# Refining a minibinder against a bacterial metallophosphoesterase

The surface this binder covers, on a metallophosphoesterase from Enterobacterales, is built mostly from loops, with a short stretch of helix. It includes a nonpolar patch of isoleucine, proline, methionine and tryptophan, with an arginine beside it and aspartates elsewhere on the site.

Target sequence: MLIAQISDIHAAADNDNLSRLDRALAWLDRIAPDVLVLTGDLIDNGEIEGYSAIAARLATRPYPAFILPGNSDDRAAMRTVLNARYWTDGGKGPLHFAVDFKELRLIGLDTTVEGTAAGQVAEHLPWLRDALSAKGPAASLLFLHHHVFECGIAPMDRIMCGGSAALGTLLRDHPRRPLALATGHAHRPAAGTLAGIPAYLSGSICPANPLWLGSATIPPVADPPALMIHRLANGSLASHFIVV

Starting design, a helical minibinder of 64 residues: MSLNDRLSDDELLRTISFYRREGVDAMRARFGEEGEDLAFMIASKDRGRSDRQLAKVLKRYRRR

The predicted pose of the binder on its target:
């Protein structure tokens, strides 16, 4: 099973990020994944027309897509334009999903908080506990927009997923803990852990953020568009960082 | 309200020039965490742009 993850498109009228998305989708079409997950920040703040442009691109693909919001997204506009039936009933709360796909459960948590760039998961932990326990596959992947471990980019770490320690405790103690957590937000690929569970930061479709790790100056970076492929075969997960 | 939101156009241009001469540590020393945030934003949007081109890009991200 191949699960594709695309994150942080940041589409806007005055940037080329939809063209960068097209490069990633063209590569992904050759791989023919079983499913695509978009892990938030589909548009730059207020660039609502980007939702229709992204939806048009997804509509021509044979694989289903599951979408989470990020801090630059507008949840009300997402509900209206994308009209996804896999989000919670009533169309007012968080844009969570839990979808069984063969032997795997794909779980998405909406970590967005109205009025702030930082994420929060604490209020969603009861929903997550139940989603992990629901009848069906015992194996799962957990997707969030906001990253759950400090990646060393201090400005991004200041706006990471709040409540990540409580999330880690819940998952470590849960009999159906996910195989991995997969996130975006920081616009830079990284691997880490949360409570001993593999955790990944996807690279972004938009231009990558720089990394300086305490250097007095920030070195230049010119990364190509990035995505992830999560391969589940014979009970083993392998997650690939891809640049196109 | 970020440092980018509060700086005038002339101040933003001078601050981009200061960052390019002095680096992220100097930005943090002068402006605190907001200076580090702005240095990060400048570096993220650099992409070979001149100071004037960067200022134009950064102004697009100001709150309305």
């Amino acid at each position: 099973m191949l699960i594709a993850q695309i994150s942080d498109i940041h589409a806007a009228a005055d940037n080329d990020n939809l063209s960068r998305l097209d490069r990633a989708l063209a590569w992904l079409d050759r791989i023919a994944p079983d499913v695509l997950v978009l892990t938030g920040d589909l548009i730059d703040n207020g660039e609502i027309e980007g939702y229709s442009a992204i939806a048009a691109r997804l509509a021509t693909r044979p694989y289903p897509a599951f979408i989470l919001p990020g801090n630059s997204d507008d949840r009300a506009a997402m509900r209206t334009v994308l009209n996804a039936r896999y989000w919670t009933d009533g169309g007012k709360g968080p844009l969570h999903f839990a979808v069984d796909f063969k032997e795997l459960r794909l779980i998405g948590l909406d970590t967005t908080v109205e009025g702030t760039a930082a994420g929060q998961v604490a209020e969603h932990l009861p929903w997550l506990r139940d989603a992990l326990s629901a009848k069906g596959p015992a194996a799962s992947l957990l997707f969030l927009h906001h990253h759950v471990f400090e990646c060393g980019i201090a400005p991004m770490d200041r706006i990471m997923c709040g409540g990540s320690a409580a999330l880690g405790t819940l998952l470590r103690d849960h009999p159906r803990r996910p195989l991995a957590l997969a996130t975006g937000h920081a616009h830079r690929p990284a691997a880490g852990t949360l409570a001993g569970i593999p955790a990944y930061l996807s690279g972004s479709i938009c231009p990558a953020n720089p990394l300086w790790l305490g250097s007095a100056t920030i070195p230049p970076v010119a990364d190509p568009p990035a995505l992830m492929i999560h391969r589940l075969a014979n009970g083993s997960l392998a997650s690939h960082f891809i640049v196109v | 309200m970020s440092l980018n939101d509060r700086l005038s156009d002339d101040e933003l241009l001078r601050t981009i020039s200061f960052y390019r001469r002095e680096g992220v540590d100097a930005m943090r020393a002068r402006f605190g965490e907001e200076g580090e945030d702005l240095a990060f934003m400048i570096a993220s949007k650099d992409r070979g742009r001149s100071d004037r081109q960067l200022a134009k890009v950064l102004k697009r991200y100001r709150r309305r």

All structures and outcomes here are computational predictions, not laboratory measurements.

The binder's third helix lies across the nonpolar patch, with its acidic residues facing target R158. Its second helix meets the loop around target W212, and its fourth reaches target D14 and D44. Each mutant is made from the current lead, the best design so far, and compared with it. Target residues are always labelled as such, and all others belong to the binder.

## 1. D37E and R47V

In the starting design, D37 in the third helix forms a salt bridge with target R158. The loop residue R47 rests against target P207, near the like charge of target R20. Together, D37E and R47V are predicted to weaken binding.

E37 keeps the bridge, while V47 leaves the proline and only grazes target V221. Relieving a charge repulsion seems not to offset the other changes, though either substitution could be responsible. Neither is kept.

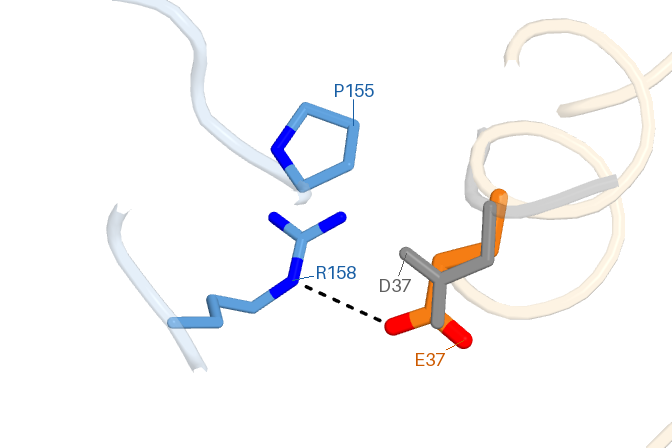
D37E beside target P155 and R158, with the old side chain gray, the new one orange and target residues blue. Dashes in these pictures mark polar contacts in a single prediction; only those that persist from model to model count as bonds in the text.

## 2. R60E and Y61W

In the fourth helix, R60 lies against target D14 in a salt bridge, and Y61 hydrogen-bonds to target D44. After R60E and Y61W, the binder is expected to bind more loosely.

E60 has no lasting contact, and W61 brushes target D44 without the hydrogen bond. An acid is a poor partner for aspartate, and tryptophan lacks tyrosine's hydroxyl, so both substitutions may contribute. The starting design remains the current lead.

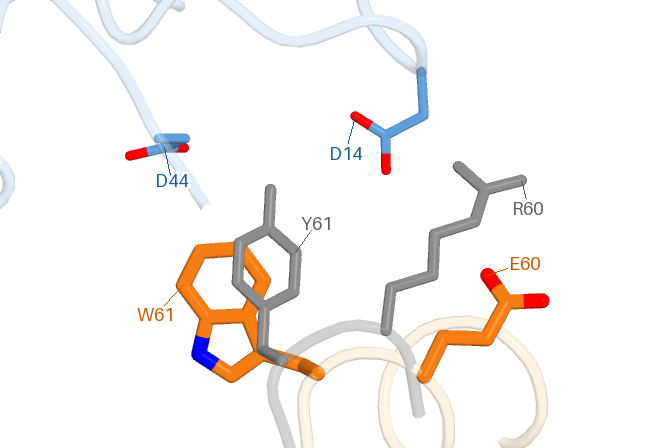
R60E and Y61W with target D14 and D44.

## 3. D25W

D25, in the second helix, sits against target A216. If I had to sum up the prediction for D25W in a word, it'd be "worse".

The tryptophan spreads over target W212, G214, S215 and A216, and hydrogen-bonds to the backbone of target G214 and S215. These added contacts do not explain the result, a reminder that touching more surface need not help. The substitution is dropped.

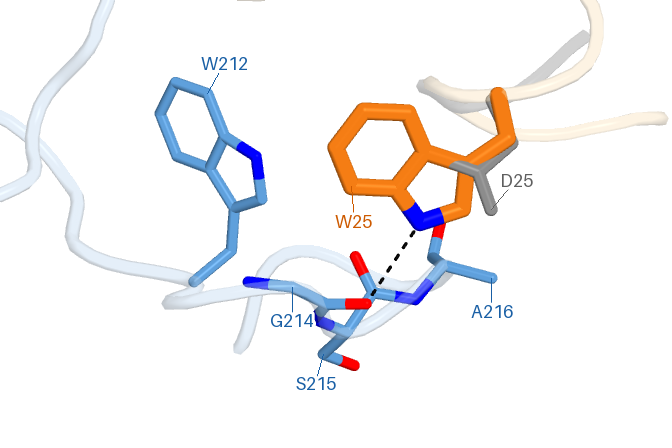
D25W with target W212, G214, S215 and A216.

## 4. F40Y

F40, in the third helix, nestles among target I153, P155, M156, N209, P210 and W212. F40Y improves predicted binding.

Y40 retains those neighbors, reaches target I218 and hydrogen-bonds to the backbone of target P210. Tyrosine probably suits this site because its ring preserves the nonpolar fit while its hydroxyl finds a polar partner. This mutant becomes the current lead.

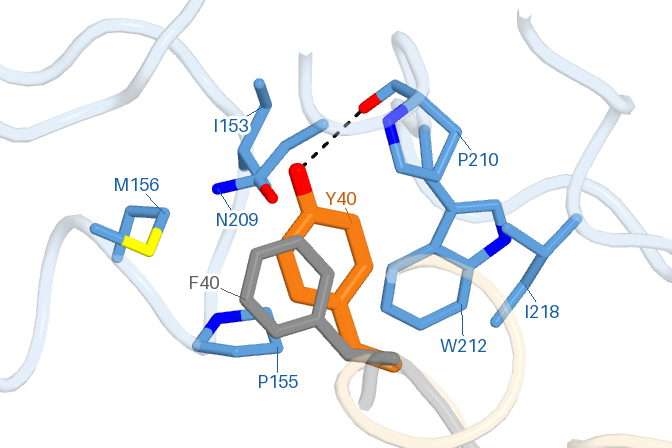
F40Y among target I153, P155, M156, N209, P210, W212 and I218.

## 5. V24T and Y40W

V24, in the second helix, leans on target W212 and I218, while Y40 occupies the nonpolar patch and bonds to target P210. After V24T and Y40W, the binder is predicted to bind far more loosely.

W40 touches the same residues but loses the hydrogen bond. T24 keeps target W212 and trades target I218 for a hydrogen bond to the backbone of target A216. The bulkier ring, the more polar threonine or both may fit poorly. Neither is carried forward.

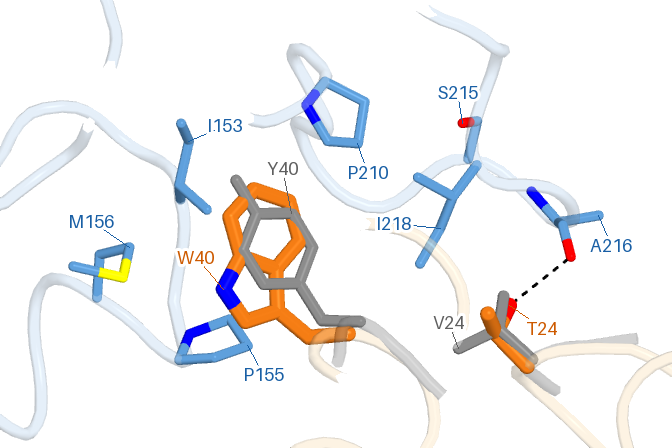
Y40W and V24T with target I153, P155, M156, P210, S215, A216 and I218.

## 6. D25V and E33S

In the current lead, D25 only skims target A216, whereas E33 in the third helix lies against target R158 and forms a salt bridge. In a word, the computed effect of D25V with E33S is neutral.

V25 stays peripheral, and S33 loses the bridge, keeping a faint contact. That bridge may be dispensable because E36 and D37 also engage the arginine, although valine could be masking a cost. The current lead stands.

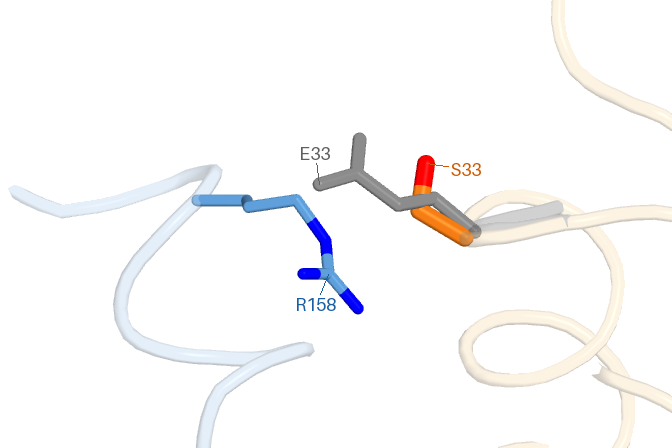
E33S with target R158.

## 7. A39R

A39 is a small residue of the third helix, in light contact with target I218. A39R greatly weakens predicted binding.

R39 hydrogen-bonds to the backbone of target A216, and the whole binder shifts. R28 bonds to that backbone too, M41 meets target P155, and K45 bonds to target H187. Meanwhile V24 comes away from target W212 and I218, and E33 no longer lies against target R158. Arginine probably needs more room than the original arrangement allows, and alanine stays.

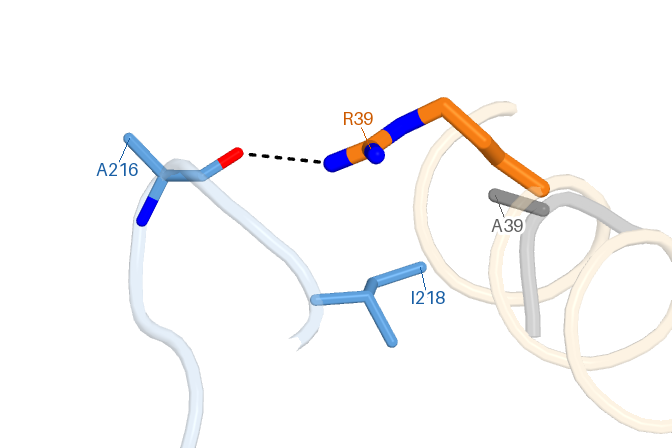
A39R with target A216 and I218.

## 8. R28G and Y61Q

R28, in the second helix, grazes target W212. Y61 rests on target D44 and hydrogen-bonds to it. After R28G and Y61Q, the modelled binder likely binds more loosely.

G28 makes no persistent contact, and Q61 merely brushes target D44 and N45. Losing the tyrosine is a plausible cause, consistent with mutant 2, but glycine may also loosen its helix. Both substitutions are discarded.

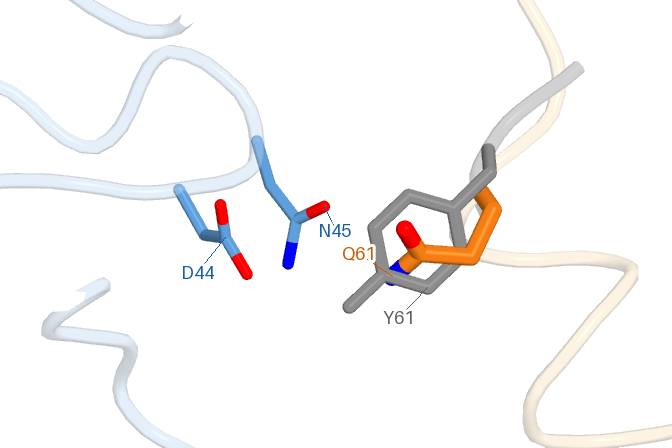
Y61Q with target D44 and N45.

## 9. V24A and Y40R

V24 and Y40 both contact target W212 and I218, and Y40 extends across the rest of the nonpolar patch. I'd sum up the prediction for V24A with Y40R as "far worse".

This mutant cannot be placed reliably on the target, so its contacts are unknown. Trimming valine while putting a charge into nonpolar surroundings plausibly undermines the center of the interface, though the two effects cannot be separated. Neither substitution is kept.

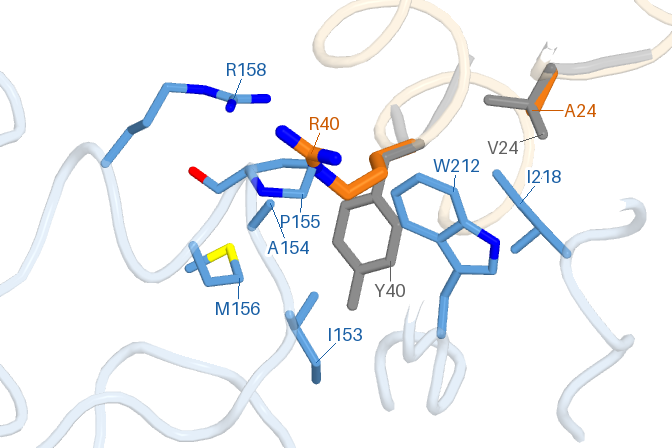
Y40R and V24A, overlaid on the earlier design's pose, with target I153, A154, P155, M156, R158, W212 and I218.

## 10. E33G

Here E33, which lies against target R158 in a salt bridge, is replaced alone. E33G is predicted to weaken binding.

G33 hardly reaches the arginine. Serine also gives up the bridge in mutant 6 with no net penalty, so lost charge may not be the whole explanation. Flexible glycine may destabilize the third helix, or D25V may compensate in that earlier pair. E33 stays.

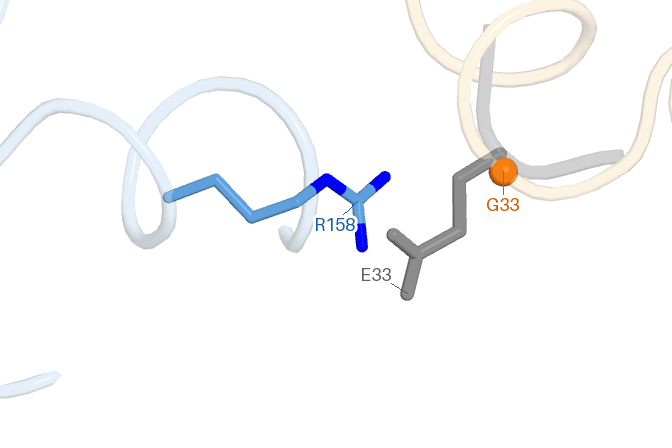
E33G with target R158.

## 11. E36I

E36, one turn along the third helix, forms a salt bridge with target R158 and touches target W212. After E36I, the binder is expected to bind much more loosely.

I36 keeps the tryptophan contact but cannot pair with the arginine, and E33 also loses its close fit against target R158. Glutamate seems suited to this boundary, offering carbon atoms to the ring and a charged tip to the arginine. The current lead keeps E36.

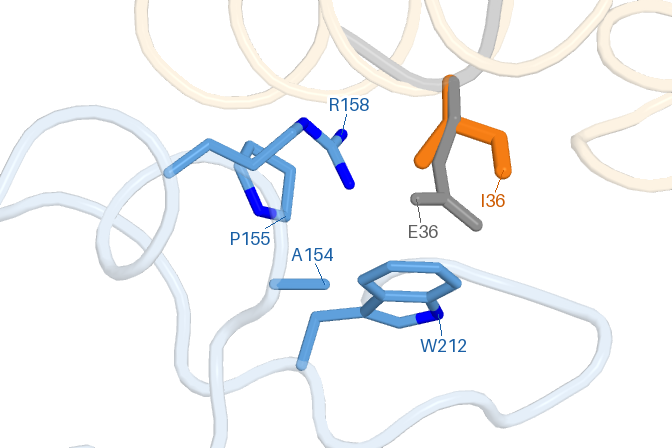
E36I with target A154, P155, R158 and W212.

## 12. D37E and R47K

D37 pairs with target R158, and R47 rests against target P207. Both substitutions preserve charge. My one-word summary of the prediction for D37E with R47K is "worse".

K47 maintains the proline contact, but E37 settles against target P155 and loses its salt bridge. The contacts point toward position 37, although this pair alone cannot establish that. The current lead is unchanged.

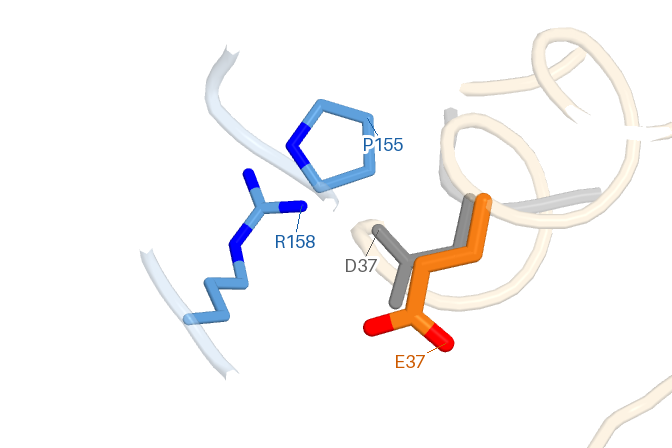
D37E with target P155 and R158.

## 13. D37E

Now D37, the salt-bridge partner of target R158, is lengthened by one methylene group with R47 left in place. D37E sharply weakens predicted binding.

E37 retains the bridge this time and also meets target P155, so the contacts do not account for the loss. Every mutant carrying E37 fares worse, with or without the bridge, which suggests that aspartate's shorter reach fits better. D37 is retained.

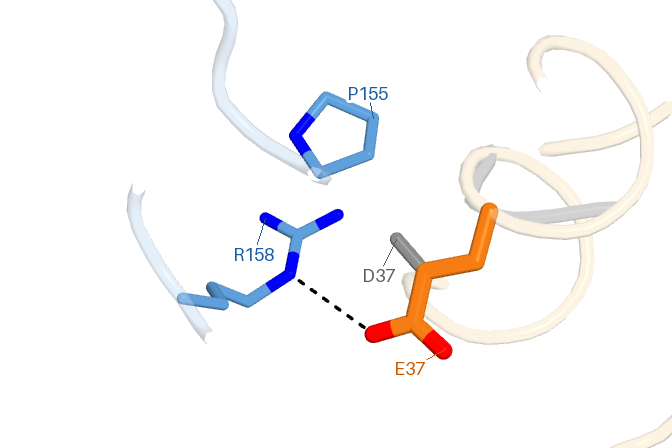
D37E beside target P155 and R158.

## 14. R60K and R63K

R60 lies against target D14 in a salt bridge, while R63, in the loop at the binder's end, has no settled partner. After R60K and R63K, the binder is predicted to bind tighter.

K60 preserves the bridge with less surface contact, and K63 lightly touches target G115, T116 and A117. Lysine's smaller charged group may fit more easily here, but these modest changes explain little, and neither substitution can be credited alone. Both join F40Y in the current lead.

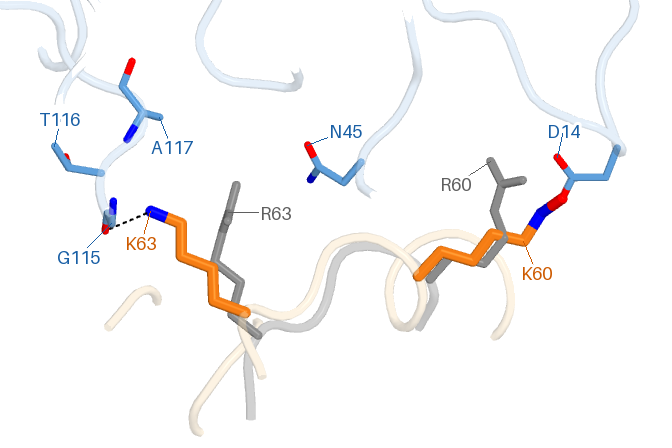
R60K and R63K with target D14, N45, G115, T116 and A117.

## 15. Q53E

Q53, in the fourth helix, makes no sustained contact with the target. Summed up briefly, the computed outcome of Q53E is "much worse".

E53 finds no partner either, yet Y40 loses target I218, and R47 comes near the like charge of target R20. The added negative charge may act indirectly by altering how the helices sit, but the local contacts offer no explanation. Q53 stays.

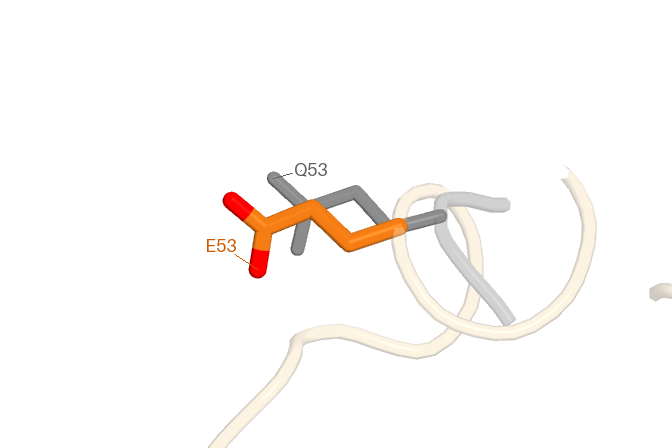
Q53E, with no target residue close enough to be drawn.

## 16. Y19M and A39Q

Y19 in the first helix and A39 in the third both skim target I218. Together, Y19M and A39Q are predicted to weaken binding greatly.

M19 falls out of contact, Q39 still only brushes target I218, and Y40 loses its contact with that isoleucine. As in mutant 7, a larger residue at position 39 may disturb its neighbors, though removing the ring at position 19 could matter too. Neither substitution is adopted.

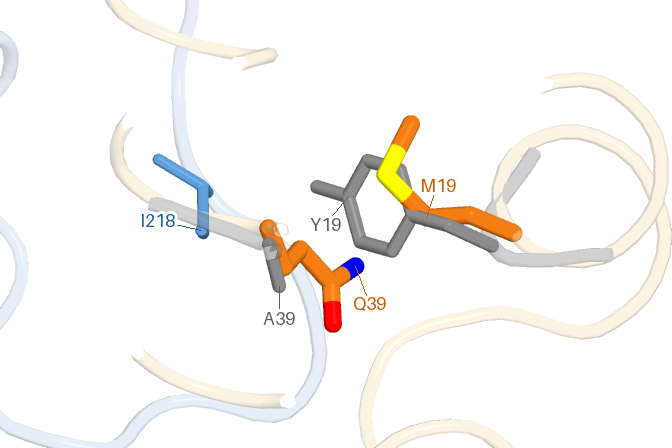
A39Q and Y19M with target I218.

## 17. D25M and A55L

D25 grazes target A216, and A55 in the fourth helix has no regular target contact. After D25M and A55L, the binder is expected to bind about as before.

M25 sits more closely against target A216, while L55 remains off the interface. Y19 gains close contact with target I218 as Y40 loses it, so small gains and losses may cancel. The current lead is retained.

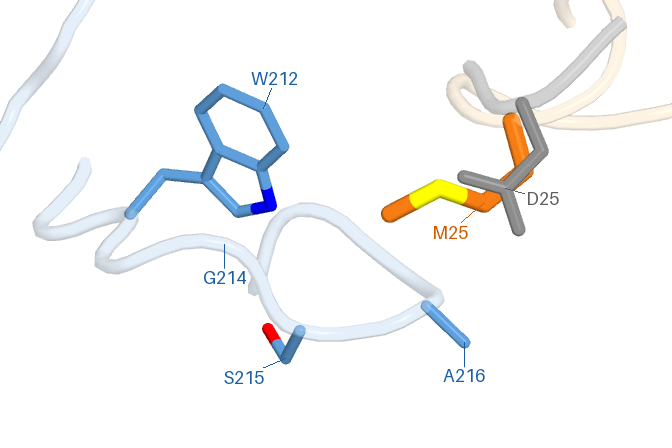
D25M with target W212, G214, S215 and A216.

## What this target wants from a binder

The best design overall is mutant 14, which carries F40Y, R60K and R63K. It is predicted to bind far better than the starting design, and its interface is modelled with confidence.

Final sequence: MSLNDRLSDDELLRTISFYRREGVDAMRARFGEEGEDLAYMIASKDRGRSDRQLAKVLKKYRKR

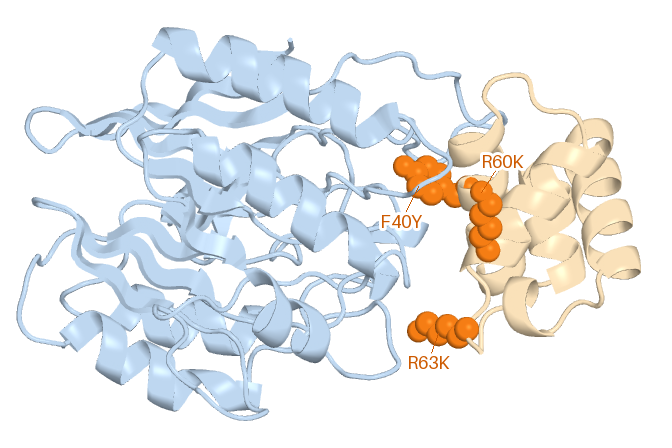
The final complex, with the target pale blue, the binder pale orange and the side chains that differ from the start as orange spheres.

The predictions favor tyrosine at binder position 40, with its ring in the nonpolar patch and a hydrogen bond to the backbone of target P210. Compact nonpolar residues surround it, with V24 against target W212 and I218, and A43 against target I218. S44 bonds to target N209 and R47 rests on target P207, although positions 43 and 44 are untested.

Around target R158, the predictions favor acids, particularly glutamate at 36 and the shorter aspartate at 37, while position 33 appears more forgiving. The target's aspartates seem best served by a positive residue at 60 and tyrosine at 61, with lysines at 60 and 63 preferred as a pair.

The predictions argue against enlarging A39, or placing tryptophan at 25, glycine at 33, isoleucine at 36 or glutamate at 37 or 53. Replacing V24 and Y40 together also fares very poorly. On this surface, they favor side chains matched in length and polarity over those that simply add contacts.